The target is a Bacteroides protein containing the C-terminal domain of the chromosomal replication initiator DnaA: MNKIIKTVCSHFYMTEGKLKRKTRKREVVLPRQIVMYLAVKHTKLSTDEIGGSLGKSRMTALYSFYKIRDLMKIDKQLEEQVKDMEEELYGR

The starting binder is an antibody Fv: VH: QVQLVQSGAEVKKPGSSVKVSCKASGGSSNDFVISWVRQAPGQGLEYLGEVLLEYGAANYNKKFKGRVTITADKSTSTAYMELSSLRSEDTAVYYCARGEYGSDDEYDPFAYWGQGTMVTVSS VL: DVVMTQSPLSLPVTLGQPASISCRSSQSLVDSEGNTYLNWFQQRPGQSPRRLIYKVSNRASGVPDRFSGSGSGTDFTLKISRVEAEDVGVYYCMQSLRLPLTFGQGTKLEIK

Predicted structure:
């Protein structure tokens, strides 16, 4: 989790504290959803553990995974950002 | 207003299956969860599992994994719970409950409850 | 599984008097960000459960202010400041942090 959070915070120019704030603002919600997407896709952690690392439920982690997957199909800039972060985290 | 309407009571024989429906109405979004809970006569509440309606993704109580299947049809806002290999101890009222997605991505479980569906398993 | 233990299991109360129900969890219900996932439900005779309290102390919409919740970590309390006839029923605590979601055994509130 920690590497994923740091990488996403770096790409979005924010602190971990800001990422974890209770807010519905898109500028915070979107990076938070990307963290949960990457964690569901690339780790063996349960959705309870993934959601809990950001003060969110298992259902928020599941929802975020599907939401980002679907947004990447229609938003090419988002897809490129997520792919860049995946490359940084997991190589090639 | 949010409402959850469940299918009618069922009488089943041991070894058979039952499928209970829960139709959600009201609200403005598909961003909700349907949870399933049962209550045997004179007993407490027991969680069976839940489904994210938009995507059909489910979590189960591992005690019932292998016998419980929870599904969703987002086009009708309906969740289904199927329990197989029925035994007399499965006689209970089966409730659905709706959880809401909060303003800060927080899940708010069990905010609304269905009327319950009595399932009786007898020979 | 997180075990939820309620006491008392039976609570006879005189109308207009306070009532208090205890709930204890076998594990902390606090996540890494300090949120606590303890909920209270009321089930009146012959009815579906309804939510009273979420996240320890927040009253659900339409719940009278005579209901209050408190506690931390593993120890929680539901209080009714003045019991009314409509408060008869069974009260359940539930944790929503860890799968499976688990309920207390229930506390039956009755009028003496």
């Amino acid at each position: 989790m920690n590497k994923i959070i740091k990488t996403v915070c770096s790409h979005f120019y924010m602190t971990e504290g800001k990422l974890k704030r209770k807010t519905r603002k898109r500028e915070v919600v979107l990076p938070r959803q990307i963290v949960m997407y990457l964690a569901v896709k690339h780790t063996k952690l349960s959705t309870d553990e993934i959601g809990g690392s950001l003060g969110k439920s298992r259902m928020t982690a599941l929802y975020s995974f599907y939401k980002i997957r679907d947004l990447m199909k229609i938003d090419k800039q988002l897809e490129e950002q997520v792919k860049d972060m995946e490359e940084e985290l997991y190589g090639r | 207003q949010v409402q959850l309407v469940q299918s009618g009571a069922e009488v089943k024989k041991p070894g058979s299956s039952v499928k209970v429906s829960c139709k959600a109405s009201g609200g403005s979004s598909n961003d909700f969860v349907i949870s399933w809970v049962r209550q045997a006569p004179g007993q407490g509440l027991e969680y069976l599992g839940e489904v994210l309606l938009e995507y059909g993704a489910a979590n189960y109580n591992k005690k019932f994994k292998g016998r419980v299947t929870i599904t969703a049809d987002k086009s009708t806002s309906t969740a289904y719970m199927e329990l197989s290999s029925l035994r007399s101890e499965d006689t209970a009222v089966y409730y659905c409950a709706r959880g809401e997605y909060g303003s800060d991505d927080e899940y708010d479980p069990f905010a609304y409850w269905g009327q319950g569906t009595m399932v009786t398993v007898s020979s | 599984d997180v075990v939820m233990t309620q006491s008392p299991l039976s609570l006879p109360v005189t109308l207009g008097q306070p009532a208090s129900i205890s709930c204890r969890s076998s594990q902390s219900l606090v996540d890494s960000e300090g949120n606590t996932y303890l909920n209270w439900f009321q089930q009146r005779p012959g009815q579906s459960p309804r939510r009273l309290i979420y996240k320890v102390s927040n009253r659900a919409s339409g719940v009278p202010d005579r209901f209050s919740g408190s506690g931390s970590g593993t120890d929680f309390t539901l209080k009714i400041s003045r019991v009314e006839a409509e408060d008869v029923g069974v009260y359940y605590c539930m944790q929503s942090l860890r799968l499976p979601l688990t309920f207390g055994q229930g506390t039956k509130l009755e009028i003496k």

The site is mostly helical. It offers basic residues, including Lys20, Lys22, Arg32, Lys56 and Arg58, and a hydrophobic patch of Met59, Leu62, Tyr63 and Tyr66. Binder residues carry H: for the heavy chain or L: for the light, and target residues have no prefix. Numbering is sequential along each chain. Nothing here has been made or tested; all structures and binding effects are predicted.

## L:Ser96 to Asp

Is predicted binding gained or reduced with L:Ser96 to Asp? Gained, by a wide margin. The serine, in CDR-L3, only grazes Arg58, whereas the aspartate hydrogen-bonds to it through its own backbone. CDR-H3 also engages, with H:Asp104 meeting Arg24 and H:Asp105 reaching Lys56 and Thr60. Negative charge plausibly suits this basic neighborhood. This becomes the best design so far, and we build on it.

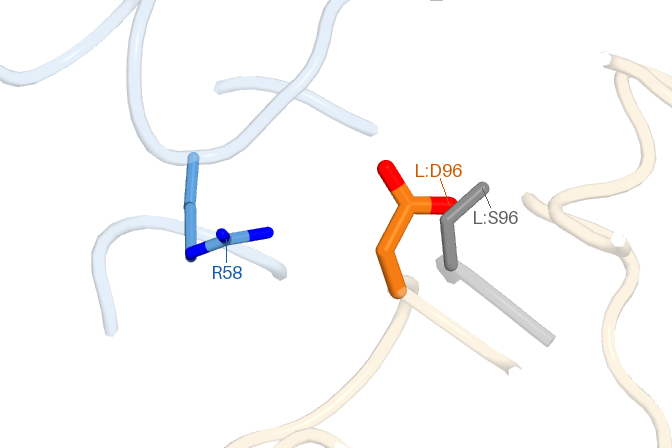
L:Ser96 to Asp beside Arg58, with the old side chain gray, the new one orange and the target blue. Throughout, dashed lines are the polar contacts of just the one model drawn; the text counts only contacts that most of the models share.

## H:Asp105 to Gly

Would adding H:Asp105 to Gly improve our hit? No, it is predicted to be a lateral change. This CDR-H3 position loses salt bridges to Arg32 and Lys56 but keeps its backbone hydrogen bond to Thr60, so those bridges may contribute little overall. The aspartate stays.

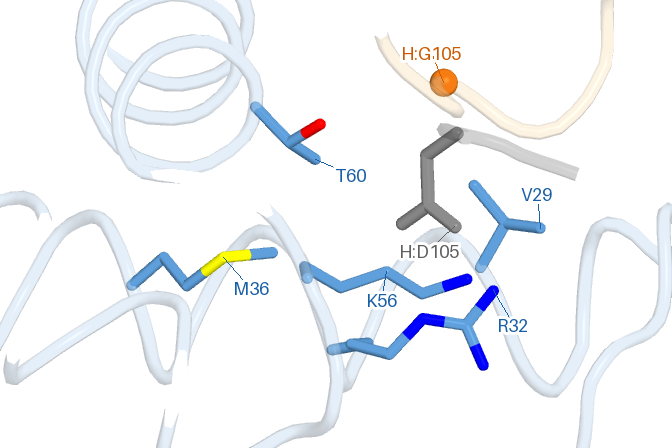
H:Asp105 to Gly near Arg32, Lys56 and Thr60.

## H:Tyr101 to Trp

What is the expected affinity change for H:Tyr101 to Trp? A decrease. The CDR-H3 tyrosine lies against Met59 and Tyr63 and hydrogen-bonds to the Met59 backbone. Tryptophan touches Thr60 and Tyr63 but loses that bond, and neighboring contacts rearrange, suggesting a poorer fit for the larger ring.

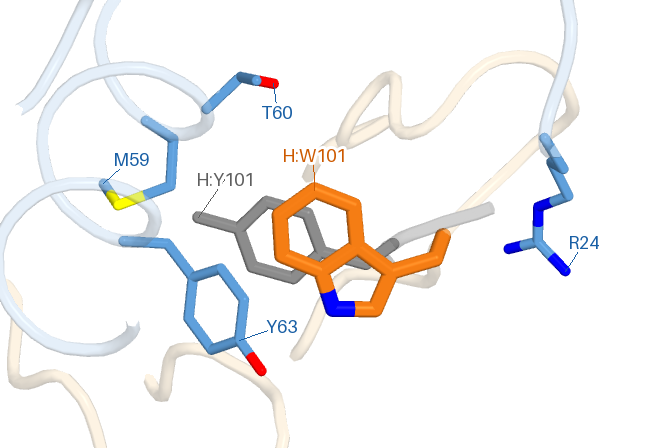
H:Tyr101 to Trp with Met59, Thr60 and Tyr63.

## H:Tyr107 to His, L:Asp96 to Ile

Does modelled binding rise or fall with H:Tyr107 to His and L:Asp96 to Ile? It falls sharply, and the antibody sits differently. In CDR-H3, histidine keeps the tyrosine's contact with Met59 but trades Ser57 for Tyr63. Isoleucine retains the backbone bond to Arg58 and also touches Met59. We cannot assign the loss to either mutation alone.

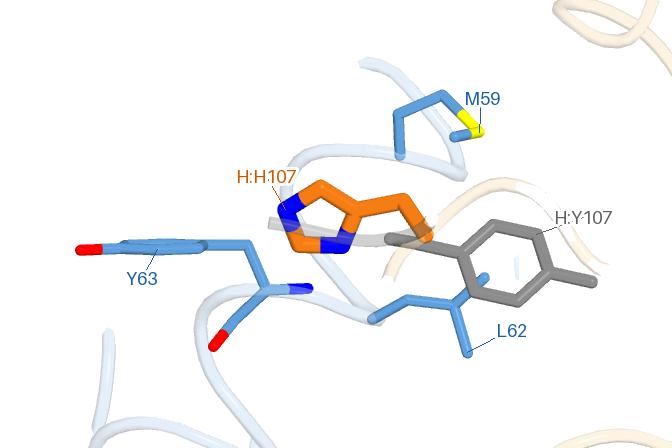
An overlay of H:Tyr107 to His near Met59, Leu62 and Tyr63.

## L:Glu33 to Asp

Would swapping the best design so far for the L:Glu33 to Asp variant help? No, a large setback is predicted. The CDR-L1 glutamate forms a salt bridge with Lys20 and rests against Leu54 and Gly55. Aspartate keeps only Gly55, and nearby L:Asp31 and L:Tyr37 lose contacts too. The charge is the same, so reach seems to matter.

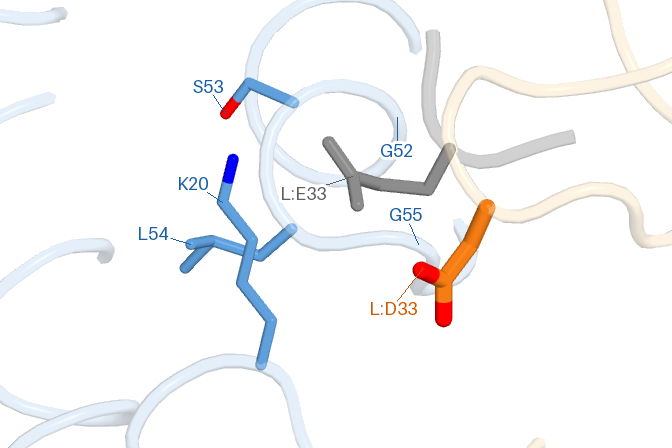
L:Glu33 to Asp with Lys20, Leu54 and Gly55.

## H:Tyr107 to Arg, L:Leu101 to Glu

What affinity change should we expect from H:Tyr107 to Arg with L:Leu101 to Glu? A large decrease. In CDR-L3, glutamate replaces leucine's packing against Arg58 with a salt bridge. However, H:Arg107 loses Met59, H:Tyr101 leaves Tyr63, and H:Asp105 loses its salt bridges. The new ion pair apparently cannot make up for the disruption.

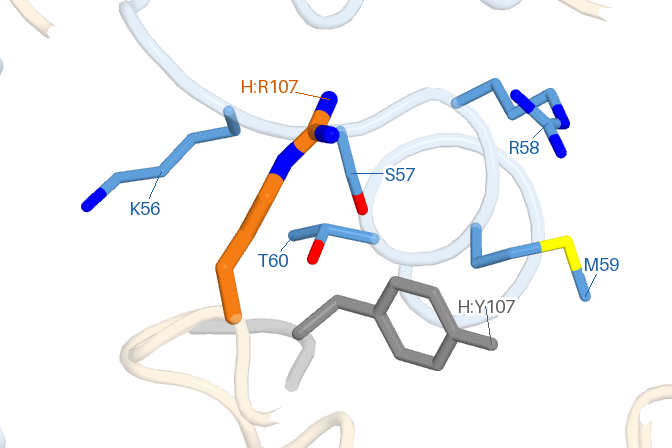
H:Tyr107 to Arg beside Ser57, Arg58 and Met59.

## L:Ser32 to Glu

Is computed binding gained or reduced with L:Ser32 to Glu? Greatly reduced. This CDR-L1 serine hydrogen-bonds to the Gly52 backbone, while glutamate meets Lys56, Ser57 and Thr60 in a different pose. The original arrangement probably needs a small hydrogen-bond donor here.

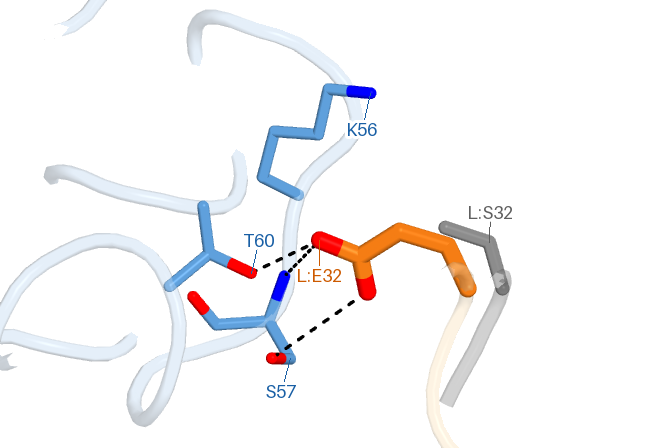
An overlay of L:Ser32 to Glu with Lys56, Ser57 and Thr60.

## H:Tyr107 to Phe, L:Leu99 to Val

Would H:Tyr107 to Phe with L:Leu99 to Val improve our hit? Yes, an improvement is predicted. Phenylalanine still lies against Ser57 and Met59, so the hydroxyl looks dispensable. In CDR-L3, valine only brushes Arg58, which leucine pressed against. These contacts do not explain the gain, and neither mutation is tried alone. Both join L:Asp96 in the best design so far.

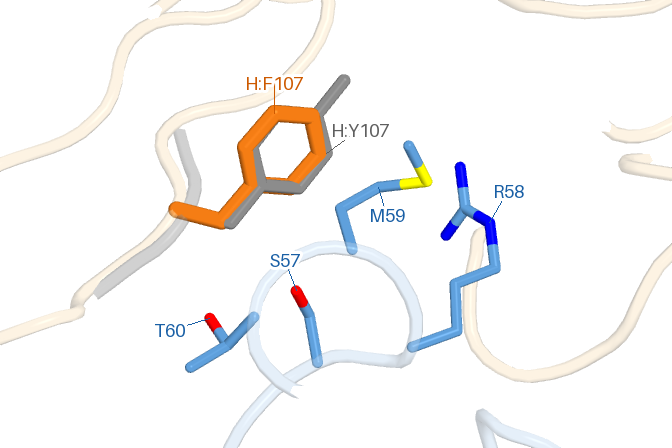
H:Tyr107 to Phe beside Ser57 and Met59.

## H:Ala57 to Phe, H:Tyr101 to Gly

What is the expected affinity change for H:Ala57 to Phe with H:Tyr101 to Gly? A steep decrease. The CDR-H2 alanine nestles against Leu62 and Tyr66; phenylalanine instead finds Val40 and Phe65 in an altered pose. Glycine gives up the tyrosine's hold on Met59, Thr60 and Tyr63. Crowding, the missing ring or both could be responsible.

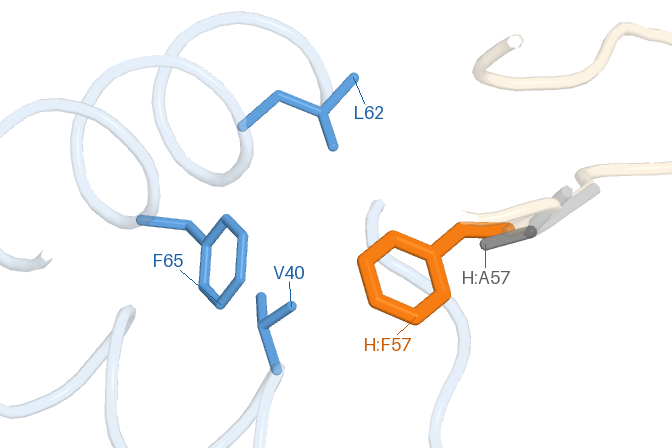
An overlay of H:Ala57 to Phe with Val40, Leu62 and Phe65.

## H:Asp104 to Pro, L:Leu101 to Tyr

Do we gain or lose predicted binding with H:Asp104 to Pro and L:Leu101 to Tyr? We lose a great deal. The aspartate touches Arg24 and bonds through its backbone to Arg32 and Lys56, while the leucine contacts Arg58. The new design cannot be placed reliably, so strain from proline or crowding from tyrosine remains a guess.

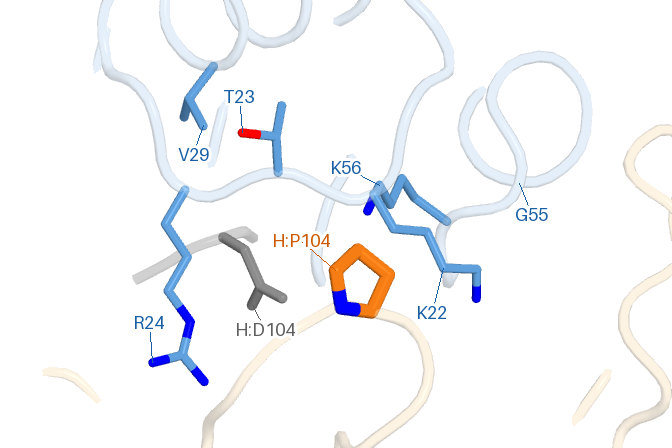
An overlay of H:Asp104 to Pro near Lys22, Arg24 and Lys56.

## H:Glu106 to Tyr

Would switching to the H:Glu106 to Tyr variant improve matters? No, it is a predicted setback. The CDR-H3 glutamate pairs with Lys56, whereas tyrosine finds no lasting partner. The lost charge attraction is the likely cost.

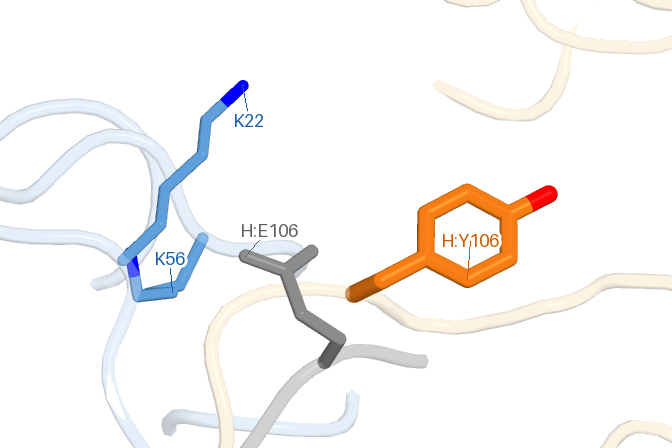
H:Glu106 to Tyr with Lys22 and Lys56.

## L:Asp96 to Tyr

How is affinity expected to change with L:Asp96 to Tyr? It decreases sharply. The backbone bond to Arg58 survives and contact with Met59 appears, but the pose changes, as in the isoleucine design. That bond alone seems insufficient; small size, negative charge or both may count.

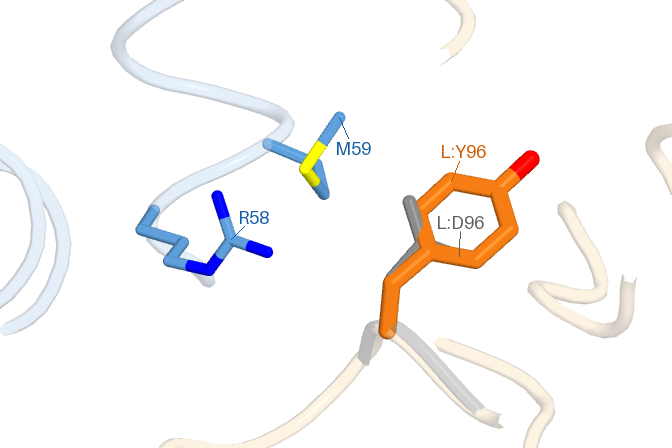
An overlay of L:Asp96 to Tyr beside Arg58 and Met59.

## H:Glu50 to Val, L:Asp31 to Arg

Is modelled binding gained or reduced with H:Glu50 to Val and L:Asp31 to Arg? Severely reduced, and no dependable pose emerges. Valine removes the CDR-H2 carboxylate that pairs with Arg58, and arginine reverses a CDR-L1 charge beside Gly52. Both make the binder more positive, which probably suits this basic site poorly.

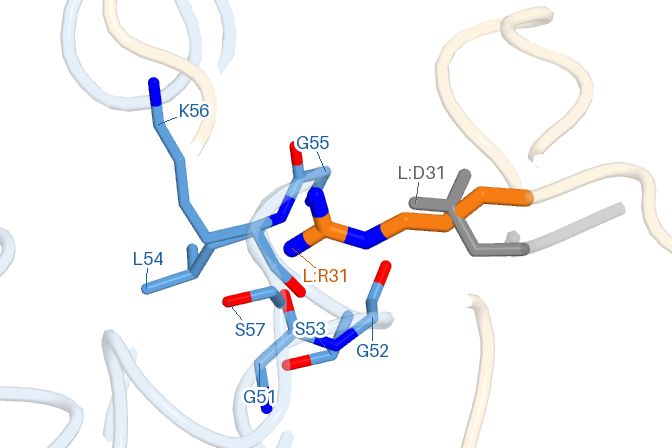
An overlay of L:Asp31 to Arg near Gly52 and Lys56.

## H:Glu50 to Phe

Would H:Glu50 to Phe improve the best design so far? No, the prediction is a major setback, with the antibody's placement uncertain. Glutamate both pairs with Arg58 and touches Met59. Both designs with a hydrophobic replacement fare badly, suggesting that this salt bridge is an anchor.

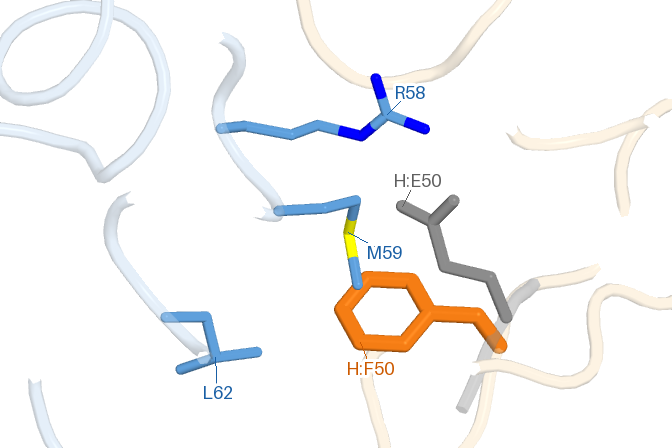
An overlay of H:Glu50 to Phe with Arg58, Met59 and Leu62.

## L:Asp96 to Arg, L:Arg98 to Lys

What affinity change is expected for L:Asp96 to Arg with L:Arg98 to Lys? A large decrease, with a changed pose. L:Arg96 keeps the backbone bond to Arg58 but may repel its charge. Further along CDR-L3, lysine loses the salt bridge to Asp48. Either mutation could contribute.

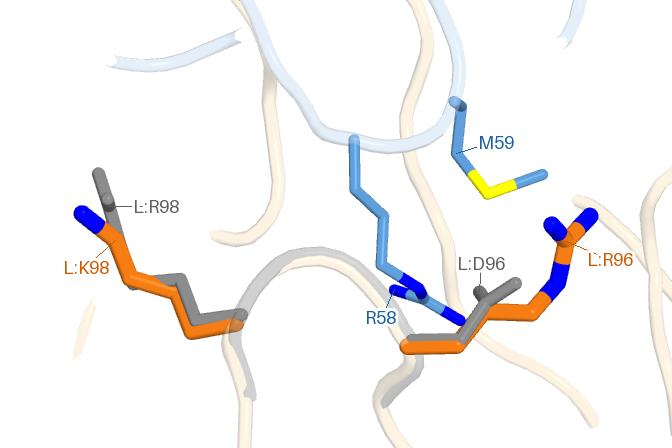
An overlay of L:Asp96 to Arg and L:Arg98 to Lys with Arg58 and Met59.

## What the target wants

The best design overall carries L:Ser96 to Asp, H:Tyr107 to Phe and L:Leu99 to Val, and is predicted to bind far better than the start, with a confidently modelled interface: VH: QVQLVQSGAEVKKPGSSVKVSCKASGGSSNDFVISWVRQAPGQGLEYLGEVLLEYGAANYNKKFKGRVTITADKSTSTAYMELSSLRSEDTAVYYCARGEYGSDDEFDPFAYWGQGTMVTVSS VL: DVVMTQSPLSLPVTLGQPASISCRSSQSLVDSEGNTYLNWFQQRPGQSPRRLIYKVSNRASGVPDRFSGSGSGTDFTLKISRVEAEDVGVYYCMQDLRVPLTFGQGTKLEIK

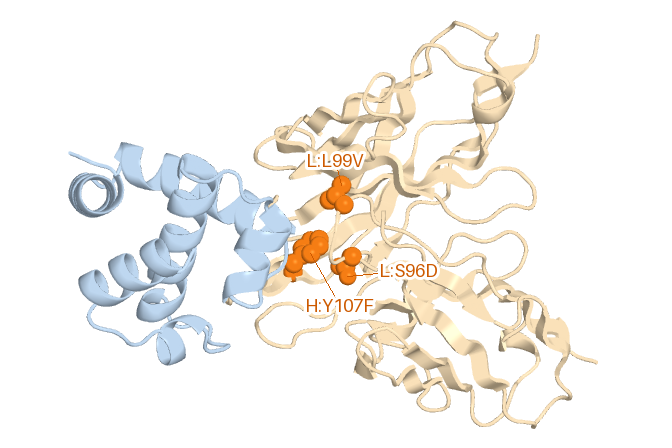
The final complex, with the target pale blue, the binder pale orange and the mutated side chains as orange spheres.

The predictions favor acidic residues around Arg58, at H:Glu50 and L:Asp96, and glutamates reaching Lys20 from L:Glu33 and Lys56 from H:Glu106. Salt bridges are not all equal, however, since H:Asp105 can lose its side chain with little predicted effect.

Over the hydrophobic patch, they favor aromatic rings at H:Tyr101 and H:Phe107. H:Val33, H:Leu52, H:Tyr55 and H:Ala57 also cover this surface, though none is varied alone. Beside Gly52, the small, polar L:Ser32 is preferred.

They argue against shortening L:Glu33, enlarging H:Tyr101, putting bulk at L:Ser32 or L:Asp96, and making H:Glu50 hydrophobic. Designs that add arginine to the interface also fare poorly, although each carries a second mutation.